# A nanobody against an archaeal DUF424 protein

The surface this nanobody covers on its target, an archaeal DUF424 family protein, includes the exposed edge of a beta strand, a largely hydrophobic patch near the C-terminus, and a polar loop near the N-terminus. Every structure and binding outcome described here is computed rather than measured.

Target sequence: MEGKILVKVHESNRRVIAICDPELLGKKFVDGQFQLDMNPLFYGGEEMSAEELGKLIKSLERAYPSYNIVGKKSIDLCLKNDLISKEGIGKISGIPHAMVF

Starting nanobody: QVQLVESGGGLVQPGGSLRLSCAASGFISDFIILGWYRQAPGKQRELVARFFFMTIIYYADSVKGRFTISGDNAKNTVYLQMNSLKPEDTAVYYCNAVKRLSRGSSEEEEYWGQGTQVTVSS

Here is the predicted structure of the unmutated complex.
Amino acid sequence: MEGKILVKVHESNRRVIAICDPELLGKKFVDGQFQLDMNPLFYGGEEMSAEELGKLIKSLERAYPSYNIVGKKSIDLCLKNDLISKEGIGKISGIPHAMVF
Amino acid sequence: QVQLVESGGGLVQPGGSLRLSCAASGFISDFIILGWYRQAPGKQRELVARFFFMTIIYYADSVKGRFTISGDNAKNTVYLQMNSLKPEDTAVYYCNAVKRLSRGSSEEEEYWGQGTQVTVSS
Repeated sequence: MEGKILVKVHESNRRVIAICDPELLGKKFVDGQFQLDMNPLFYGGEEMSAEELGKLIKSLERAYPSYNIVGKKSIDLCLKNDLISKEGIGKISGIPHAMVF
Repeated sequence: QVQLVESGGGLVQPGGSLRLSCAASGFISDFIILGWYRQAPGKQRELVARFFFMTIIYYADSVKGRFTISGDNAKNTVYLQMNSLKPEDTAVYYCNAVKRLSRGSSEEEEYWGQGTQVTVSS
């Protein structure tokens, strides 16, 4: 649990990797006309450690998957793995998120 | 080529509810935008609700609090739950999706469904 994040792989033309902080799962955050929806059908994946996530990112590198990343822990891990940059991080209700296409 | 097929429209009294479905022939996780527009007779098509990349949701002010968009990746379907319906909600509702053509490209491909009629009348 501690230091772990949730990772779900969605089948598509290119895989979509949904990554989120476990404590966000199933919650909704409202910010004006915008809402951040942590839908368990999309984000309810397997628990992974930082090390496991790093290995997954590297193993999928040449498949060019899309990434959908929500939460402070998840964002920090993806920054450390050079998957995203700080310029690509947005926030809704103080919760950071990033998308890799 | 992706096809979008809407269903669930119909006639309902004010205050009633309907649930619209949009079934995609491809993976909805491939789309950067997925959502619902509507068009009443003689009016321009307007955005109702949409997902940006399955996570960030936008609602038009006129429907906020009454309508809920949701998605089910396993069924490749997006839904619009419409509650507390008003005569002003009468329109053809269209499913819309936008897909980025390739990694690093700014080119996008847009898809529309055929529409489903929603009529709210006493």

Residues are numbered sequentially along each chain, not by an antibody scheme. Each mutant is made from, and compared with, the working design, meaning the best one so far. Substitutions are always in the binder.

## The strand edge and the polar loop

The first mutant has valine in place of Ile57 and arginine in place of Tyr59, both in CDR2. The original residues pair backbone to backbone with target Gln35 and Gln33, respectively, and Ile57 rests against target Asp37. Does binding drop?

Result: Yes, it is predicted to drop, so the starting design stays. The backbone pairing survives, but Val57 leans on target Gln35 instead of Asp37, and Arg59 trades a further hydrogen bond to target Gln33 for one to Gln35. Either substitution could be responsible.

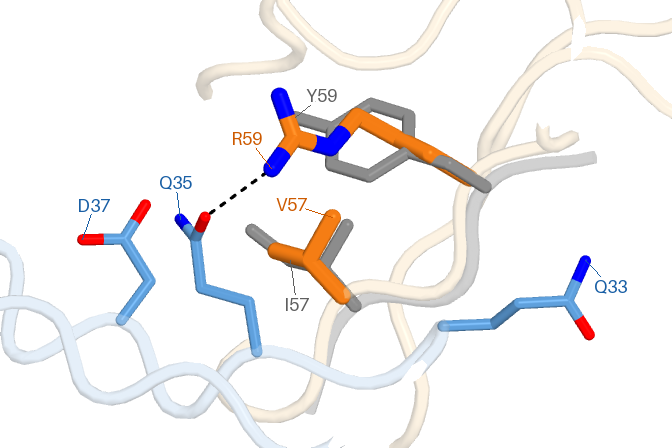
Valine in place of Ile57 and arginine in place of Tyr59 beside target Gln33, Gln35 and Asp37, with old side chains gray, new ones orange and target residues blue. Each close-up shows one of several predicted models, with close polar atoms joined by dashes; some don't hold up in repeat predictions, and the text doesn't count them.

In CDR1, Phe27 lies against Glu11 and Ser12 of the target's polar loop. With valine in place of Phe27, is binding increased, decreased or unchanged?

Result: Predicted binding is increased, and this becomes the working design. Val27 touches only target Ser12. Elsewhere, Ile57 gains packing against target Gln35, while Asp30 loses a hydrogen bond to target Asn13 and Met54 leaves target Phe42. These shifts do not readily explain the gain.

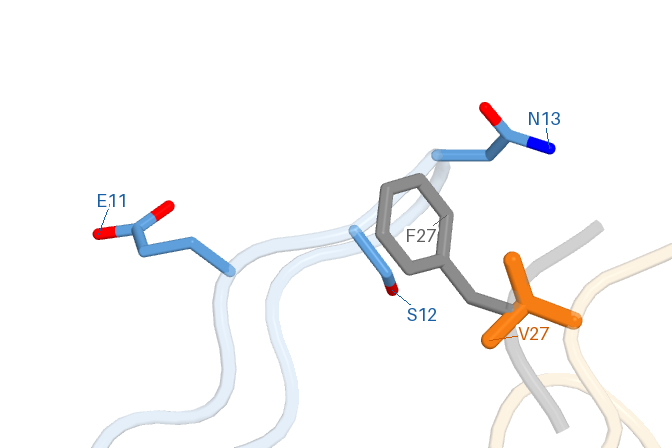
Valine in place of Phe27, beside target Glu11, Ser12 and Asn13.

## CDR2 and the hydrophobic patch

Next comes methionine in place of Phe53, a CDR2 residue that sits against target Asn68, Met99 and Phe101 and hydrogen-bonds to that asparagine through its backbone. Is the interaction likely to be reinforced?

Result: No, it is predicted to be undermined. Met53 keeps the backbone bond and still reaches target Met99 and Phe101, but no longer packs against Asn68. A flexible chain probably fills this space less well than a flat ring.

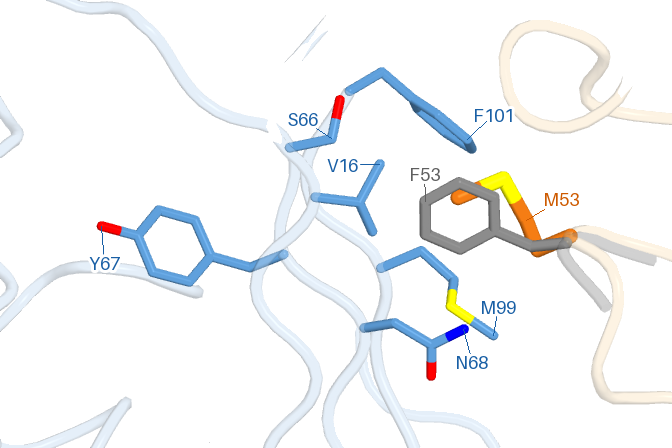
Methionine in place of Phe53, facing target Asn68, Met99 and Phe101.

Nearby, Thr55 pairs its backbone with target Asp37, hydrogen-bonds to target Tyr43 and Asn68, and nestles against that tyrosine. Would valine in place of Thr55 hurt the binder's grip?

Result: Yes, modelled binding weakens greatly. Val55 retains the backbone pairing and the packing, but the hydrogen bonds to target Tyr43 and Asn68 disappear. Valine is nearly threonine's shape, with a methyl where the hydroxyl was, so the likely cost is leaving those polar groups without their partner.

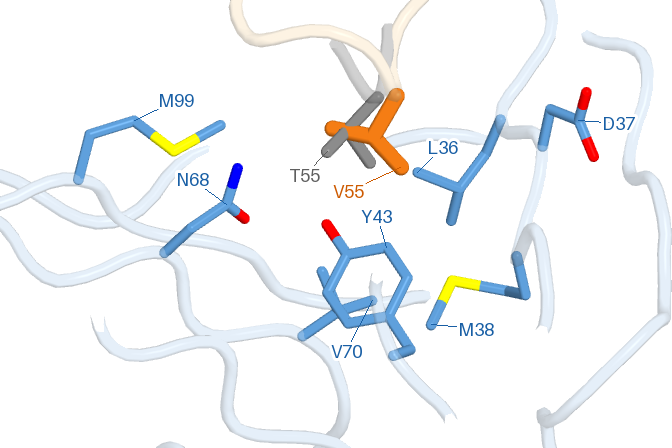
Valine in place of Thr55, among target Asp37, Tyr43 and Asn68.

Another mutant combines methionine in place of Phe53 with tyrosine in place of Ser102. Phe53 contacts target Asn68, Met99 and Phe101, whereas Ser102, in CDR3, has no lasting partner. Is binding impaired?

Result: Yes, the prediction is that it is impaired. Met53 again gives up packing against target Asn68, and Ile56 loses touch with target Met99. Tyr102 finds no stable contact, so it apparently offers nothing in return.

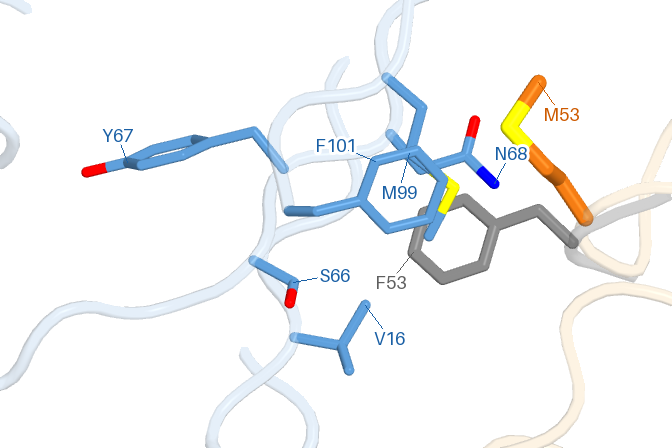
Methionine in place of Phe53, near target Asn68, Met99 and Phe101.

## CDR3 and the target's loops and sheet

Glu108, in CDR3, makes no consistent contact with the target. What is the expected outcome of threonine in place of Glu108?

Result: Diminished binding is expected. Thr108 also stays clear of the target, while Phe53 gains contact with target Tyr67. The contacts do not account for the decline, which might stem from altered charge or loop shape.

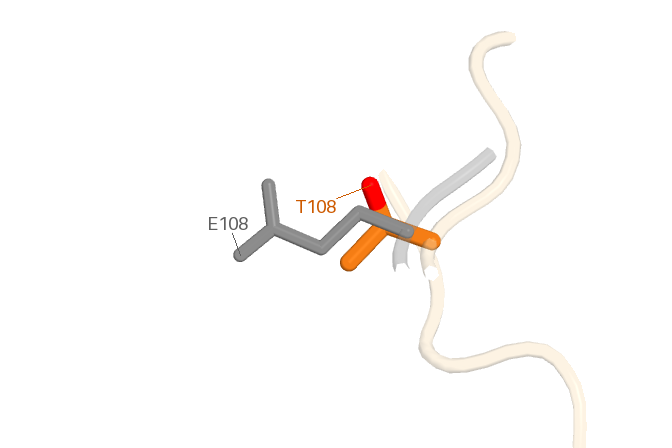
Threonine in place of Glu108, with no target residue close enough to be drawn.

Now take glutamate in place of Asp30 together with alanine in place of Thr55. Asp30, in CDR1, hydrogen-bonds to target Ser12 and lies against Arg14, while Thr55 bonds to target Asp37, Tyr43 and Asn68. Does binding fall?

Result: Yes, computed binding falls. The longer Glu30 bonds to the backbone of target Asn13 and Arg14 and merely touches Ser12. Ala55 keeps its backbone pairing but cannot bond to target Tyr43 or Asn68. Meanwhile, Phe53 picks up target Tyr67 and Met54 regains target Phe42. The missing hydroxyl is a plausible cause, as with valine, though Glu30's effect is not isolated.

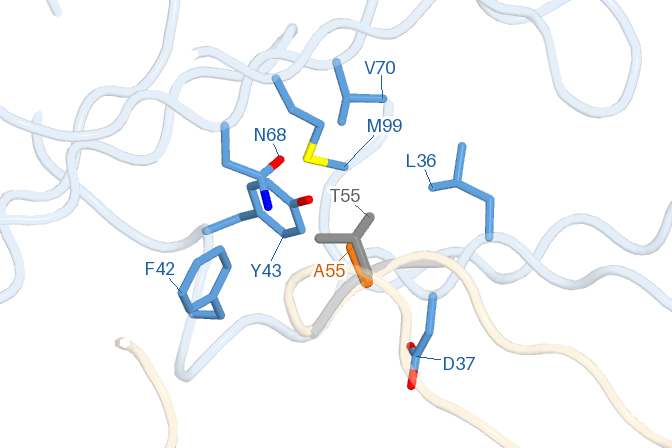
Alanine in place of Thr55, among target Asp37, Phe42, Tyr43 and Asn68.

Target Phe101 is touched both by Arg100 of CDR3 and by Phe53, which also meets target Asn68 and Met99. With tryptophan in place of Phe53 and asparagine in place of Arg100, is binding increased, decreased or unchanged?

Result: Decreased, according to the prediction. Trp53 keeps the old contacts and extends to target Val16 and Ser66, but Asn100 only grazes target Phe101 and Ile56 parts from target Met99. The larger ring may displace its neighbors, or the shorter asparagine may cover too little surface.

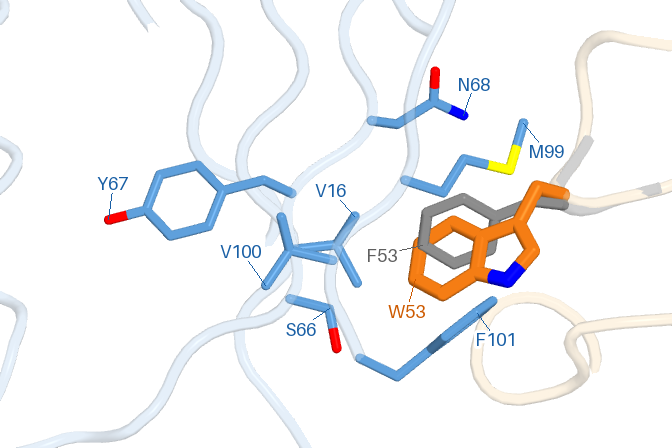
Tryptophan in place of Phe53, facing target Val16, Ser66, Asn68, Met99 and Phe101.

Arg103, in CDR3, rests on target Tyr64, with its positive charge close to that of target Arg14. Is alanine in place of Arg103 likely to reinforce the interaction?

Result: No, it is expected to undermine it. Ala103 removes the like-charge pairing and still touches target Tyr64. Arginine's long side chain may contribute more than the repulsion costs, but the contacts alone do not settle this.

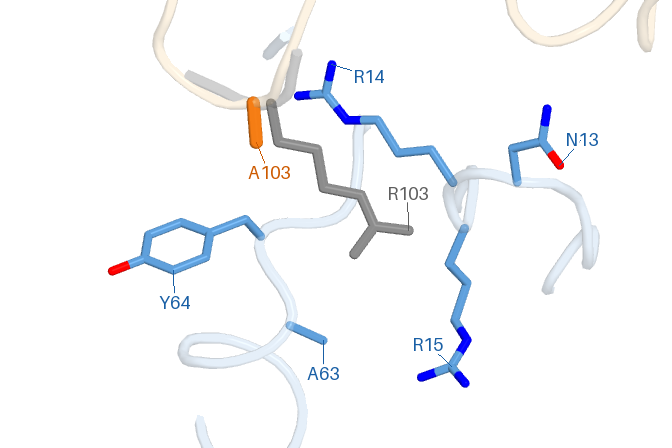
Alanine in place of Arg103, near target Arg14, Ala63 and Tyr64.

## Around the target's aromatic residues

This mutant puts arginine in place of Ser29 and phenylalanine in place of Tyr58. Ser29, in CDR1, just brushes target Ser12 and Val16. Tyr58, in CDR2, lies against target Gln33 and Phe34 and hydrogen-bonds to the glutamine. Would the pair hurt the binder's grip?

Result: No, predicted binding holds about steady, and neither substitution is carried forward. Arg29 reaches target His10 and Phe42, while Phe58 keeps the ring packing without the hydrogen bond. Tyr59 takes over from Ile57 in packing against target Gln35, and Val27 leaves target Ser12. Both substitutions may be neutral, or their effects may cancel.

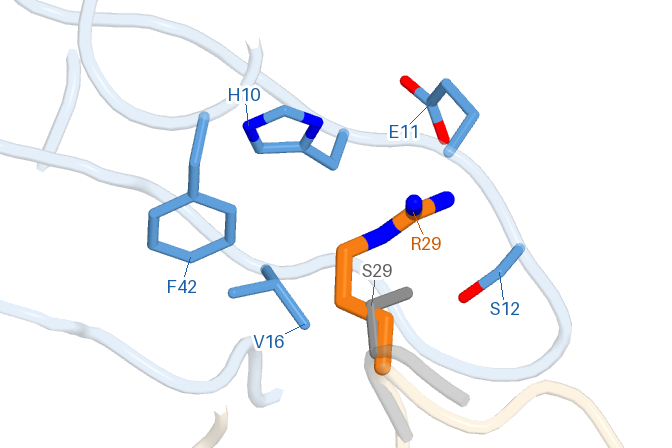
Arginine in place of Ser29, near target His10, Ser12, Val16 and Phe42.

In CDR3, Arg100 leans on target Phe101, and Arg103 sits on target Tyr64 near Arg14. Is binding impaired by glutamate in place of Arg100 plus tryptophan in place of Arg103?

Result: Yes, modelled binding is impaired. Glu100 forms a salt bridge with target Arg14 and still meets Phe101, while Trp103 lies against target Arg14 and Tyr64. These attractive-looking contacts leave the loss unexplained, although a surface salt bridge often gains little because both charges must shed water.

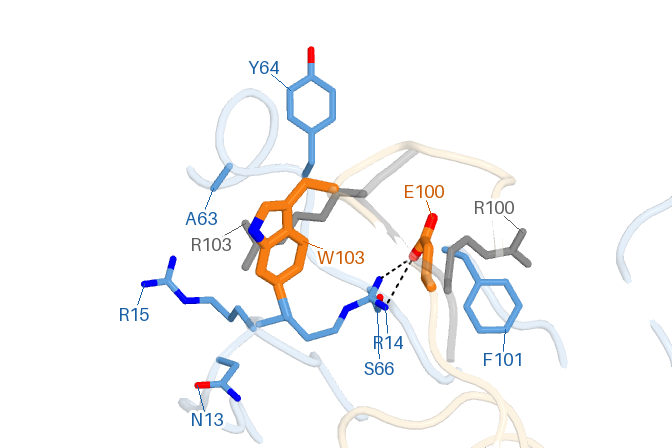
Glutamate in place of Arg100 and tryptophan in place of Arg103, near target Arg14, Tyr64 and Phe101.

CDR1 also reaches target Phe101, through Ile32. What should be expected from arginine in place of Ile32?

Result: Binding is predicted to diminish. Arg32 makes no lasting contact with the target. A compact hydrophobic side chain probably suits this spot beside the ring better than a long, charged one that favors water.

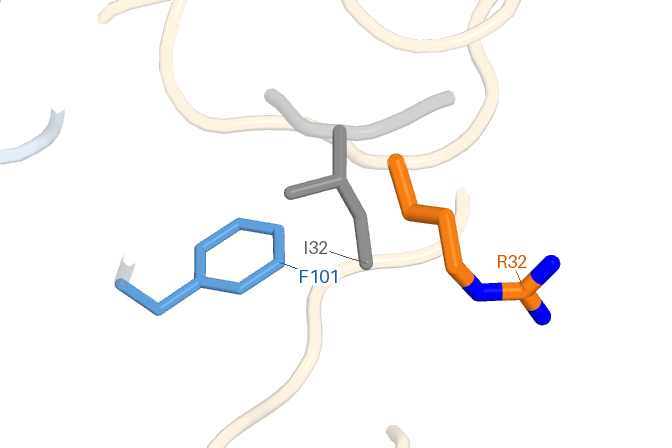
Arginine in place of Ile32, beside target Phe101.

Back at the strand edge, Tyr58 covers target Gln33 and Phe34 and hydrogen-bonds to the former. With asparagine in place of Tyr58, does binding drop?

Result: Yes, predicted binding drops sharply. The binder can no longer be placed on the target with confidence, so no new contacts can be described. Since phenylalanine is tolerated here, at least alongside Arg29, the ring seems to matter more than the hydroxyl.

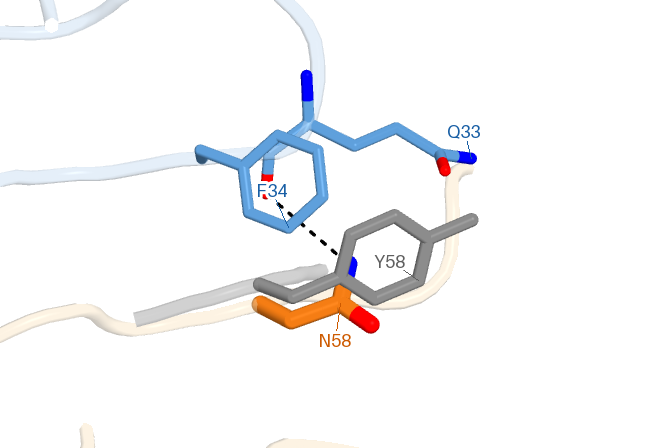
Asparagine in place of Tyr58, with target Gln33 and Phe34.

Consider valine in place of Phe53 with leucine in place of Ile56, both in CDR2. Phe53 meets target Asn68, Met99 and Phe101, and Ile56 fits against target Ile92, His97 and Met99. Is binding increased, decreased or unchanged?

Result: Computed binding is greatly decreased. Val53 loses the packing against target Asn68, and Leu56 keeps target Ile92 but exchanges His97 and Met99 for Phe34. Thr55 also loses its bond to target Asn68, and Val27 its contact with target Ser12. The blame cannot be divided, but both new residues are hydrophobic, which suggests that this patch also demands a particular size and shape.

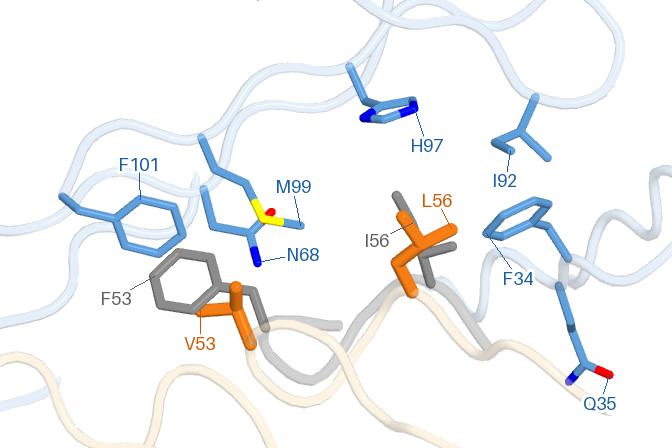
Valine in place of Phe53 and leucine in place of Ile56, among target Phe34, Asn68, Ile92, His97, Met99 and Phe101.

## CDR1 and neighboring CDR2

The binder's Leu34, at the end of CDR1, has no regular contact with the target. Is isoleucine in place of Leu34 likely to reinforce the interaction?

Result: No, the interaction is predicted to weaken. Ile34 does not engage the target either, so the contacts offer no explanation. Moving the branch closer to the backbone might disturb the nanobody's own packing.

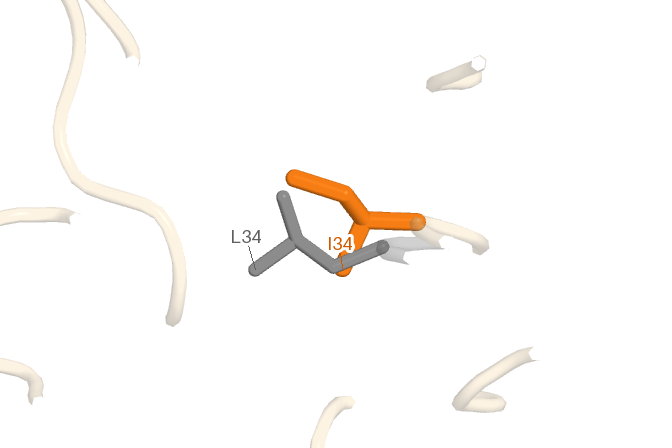
Isoleucine in place of Leu34, with no target residue near enough to show.

Also in CDR1, a mutant has phenylalanine in place of Val27, restoring the starting residue, and threonine in place of Ser29. Val27 contacts target Ser12, while Ser29 only skims target Ser12 and Val16. Would this hurt the binder's grip?

Result: No, it is predicted to improve it, and this becomes the working design. Phe27 keeps the contact with target Ser12, and Thr29 settles against target Phe42. Met54 also returns to that ring, Asp30 regains its bond to target Asn13, and Phe53 reaches target Ser66. Threonine's extra methyl plausibly gives CDR1 a small hydrophobic foothold.

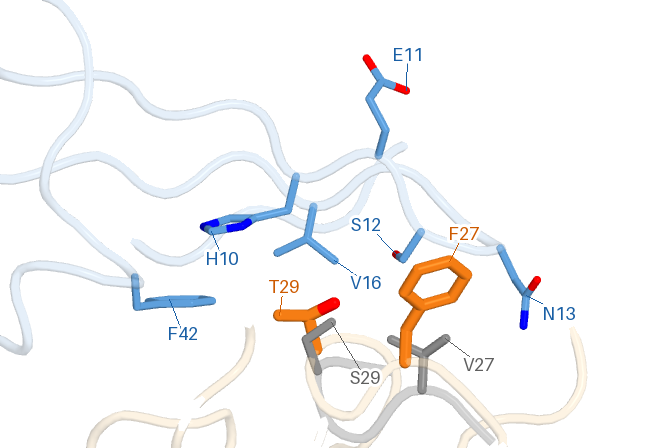
Phenylalanine in place of Val27 and threonine in place of Ser29, near target Ser12, Val16 and Phe42.

In this working design, Phe53 touches target Val16, Ser66, Asn68, Met99 and Phe101, and Ser102 lightly brushes target Arg14. Is binding impaired here by methionine in place of Phe53 and tyrosine in place of Ser102?

Result: Yes, predicted binding is impaired. Met53 keeps its backbone bond to target Asn68 but packs only against Met99 and Phe101. Tyr102 has no stable partner, and framework residue Asn73 loses its hold on target Leu41. As before, the missing ring is the likely cause.

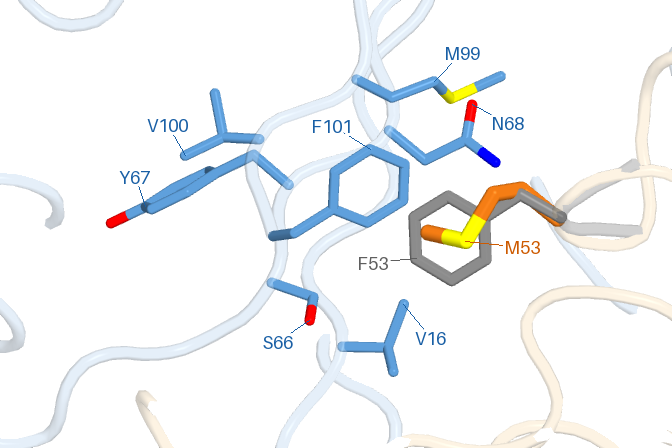
Methionine in place of Phe53, with target Val16, Ser66, Asn68, Met99 and Phe101.

## The whole interface

The best design overall is the one with Phe27 and Thr29: QVQLVESGGGLVQPGGSLRLSCAASGFITDFIILGWYRQAPGKQRELVARFFFMTIIYYADSVKGRFTISGDNAKNTVYLQMNSLKPEDTAVYYCNAVKRLSRGSSEEEEYWGQGTQVTVSS

Because position 27 has reverted, its only difference from the start is threonine in place of Ser29. That substitution makes predicted binding far better than the starting design's, with moderate confidence in the modelled interface. Valine at position 27 is untested alongside Thr29.

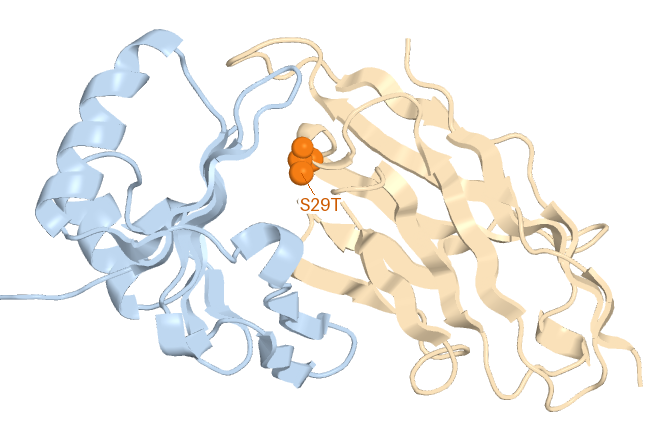
The final complex, with the target pale blue, the binder pale orange and threonine in place of Ser29 shown as orange spheres.

What does this target want from a binder? The predictions favor an interface carried by CDR2, with the backbones of binder positions 55, 57 and 59 paired to target Asp37, Gln35 and Gln33. They favor threonine at 55, whose hydroxyl serves target Tyr43 and Asn68, and an aromatic ring at 58 over target Gln33 and Phe34. On the hydrophobic patch, they prefer phenylalanine at 53 and isoleucine at 32, and possibly isoleucine at 56, which is changed only in combination. In CDR1 they also favor threonine at 29 against target Phe42, and in CDR3 keeping Arg103 beside target Tyr64 despite the nearby like charge.

The predictions disfavor removing the hydroxyl at binder position 55, losing the rings at 53 or 58, and putting arginine at 32. They also argue against assuming that a new salt bridge will help, or that binder residues without target contacts, such as Leu34 and Glu108, are free to change.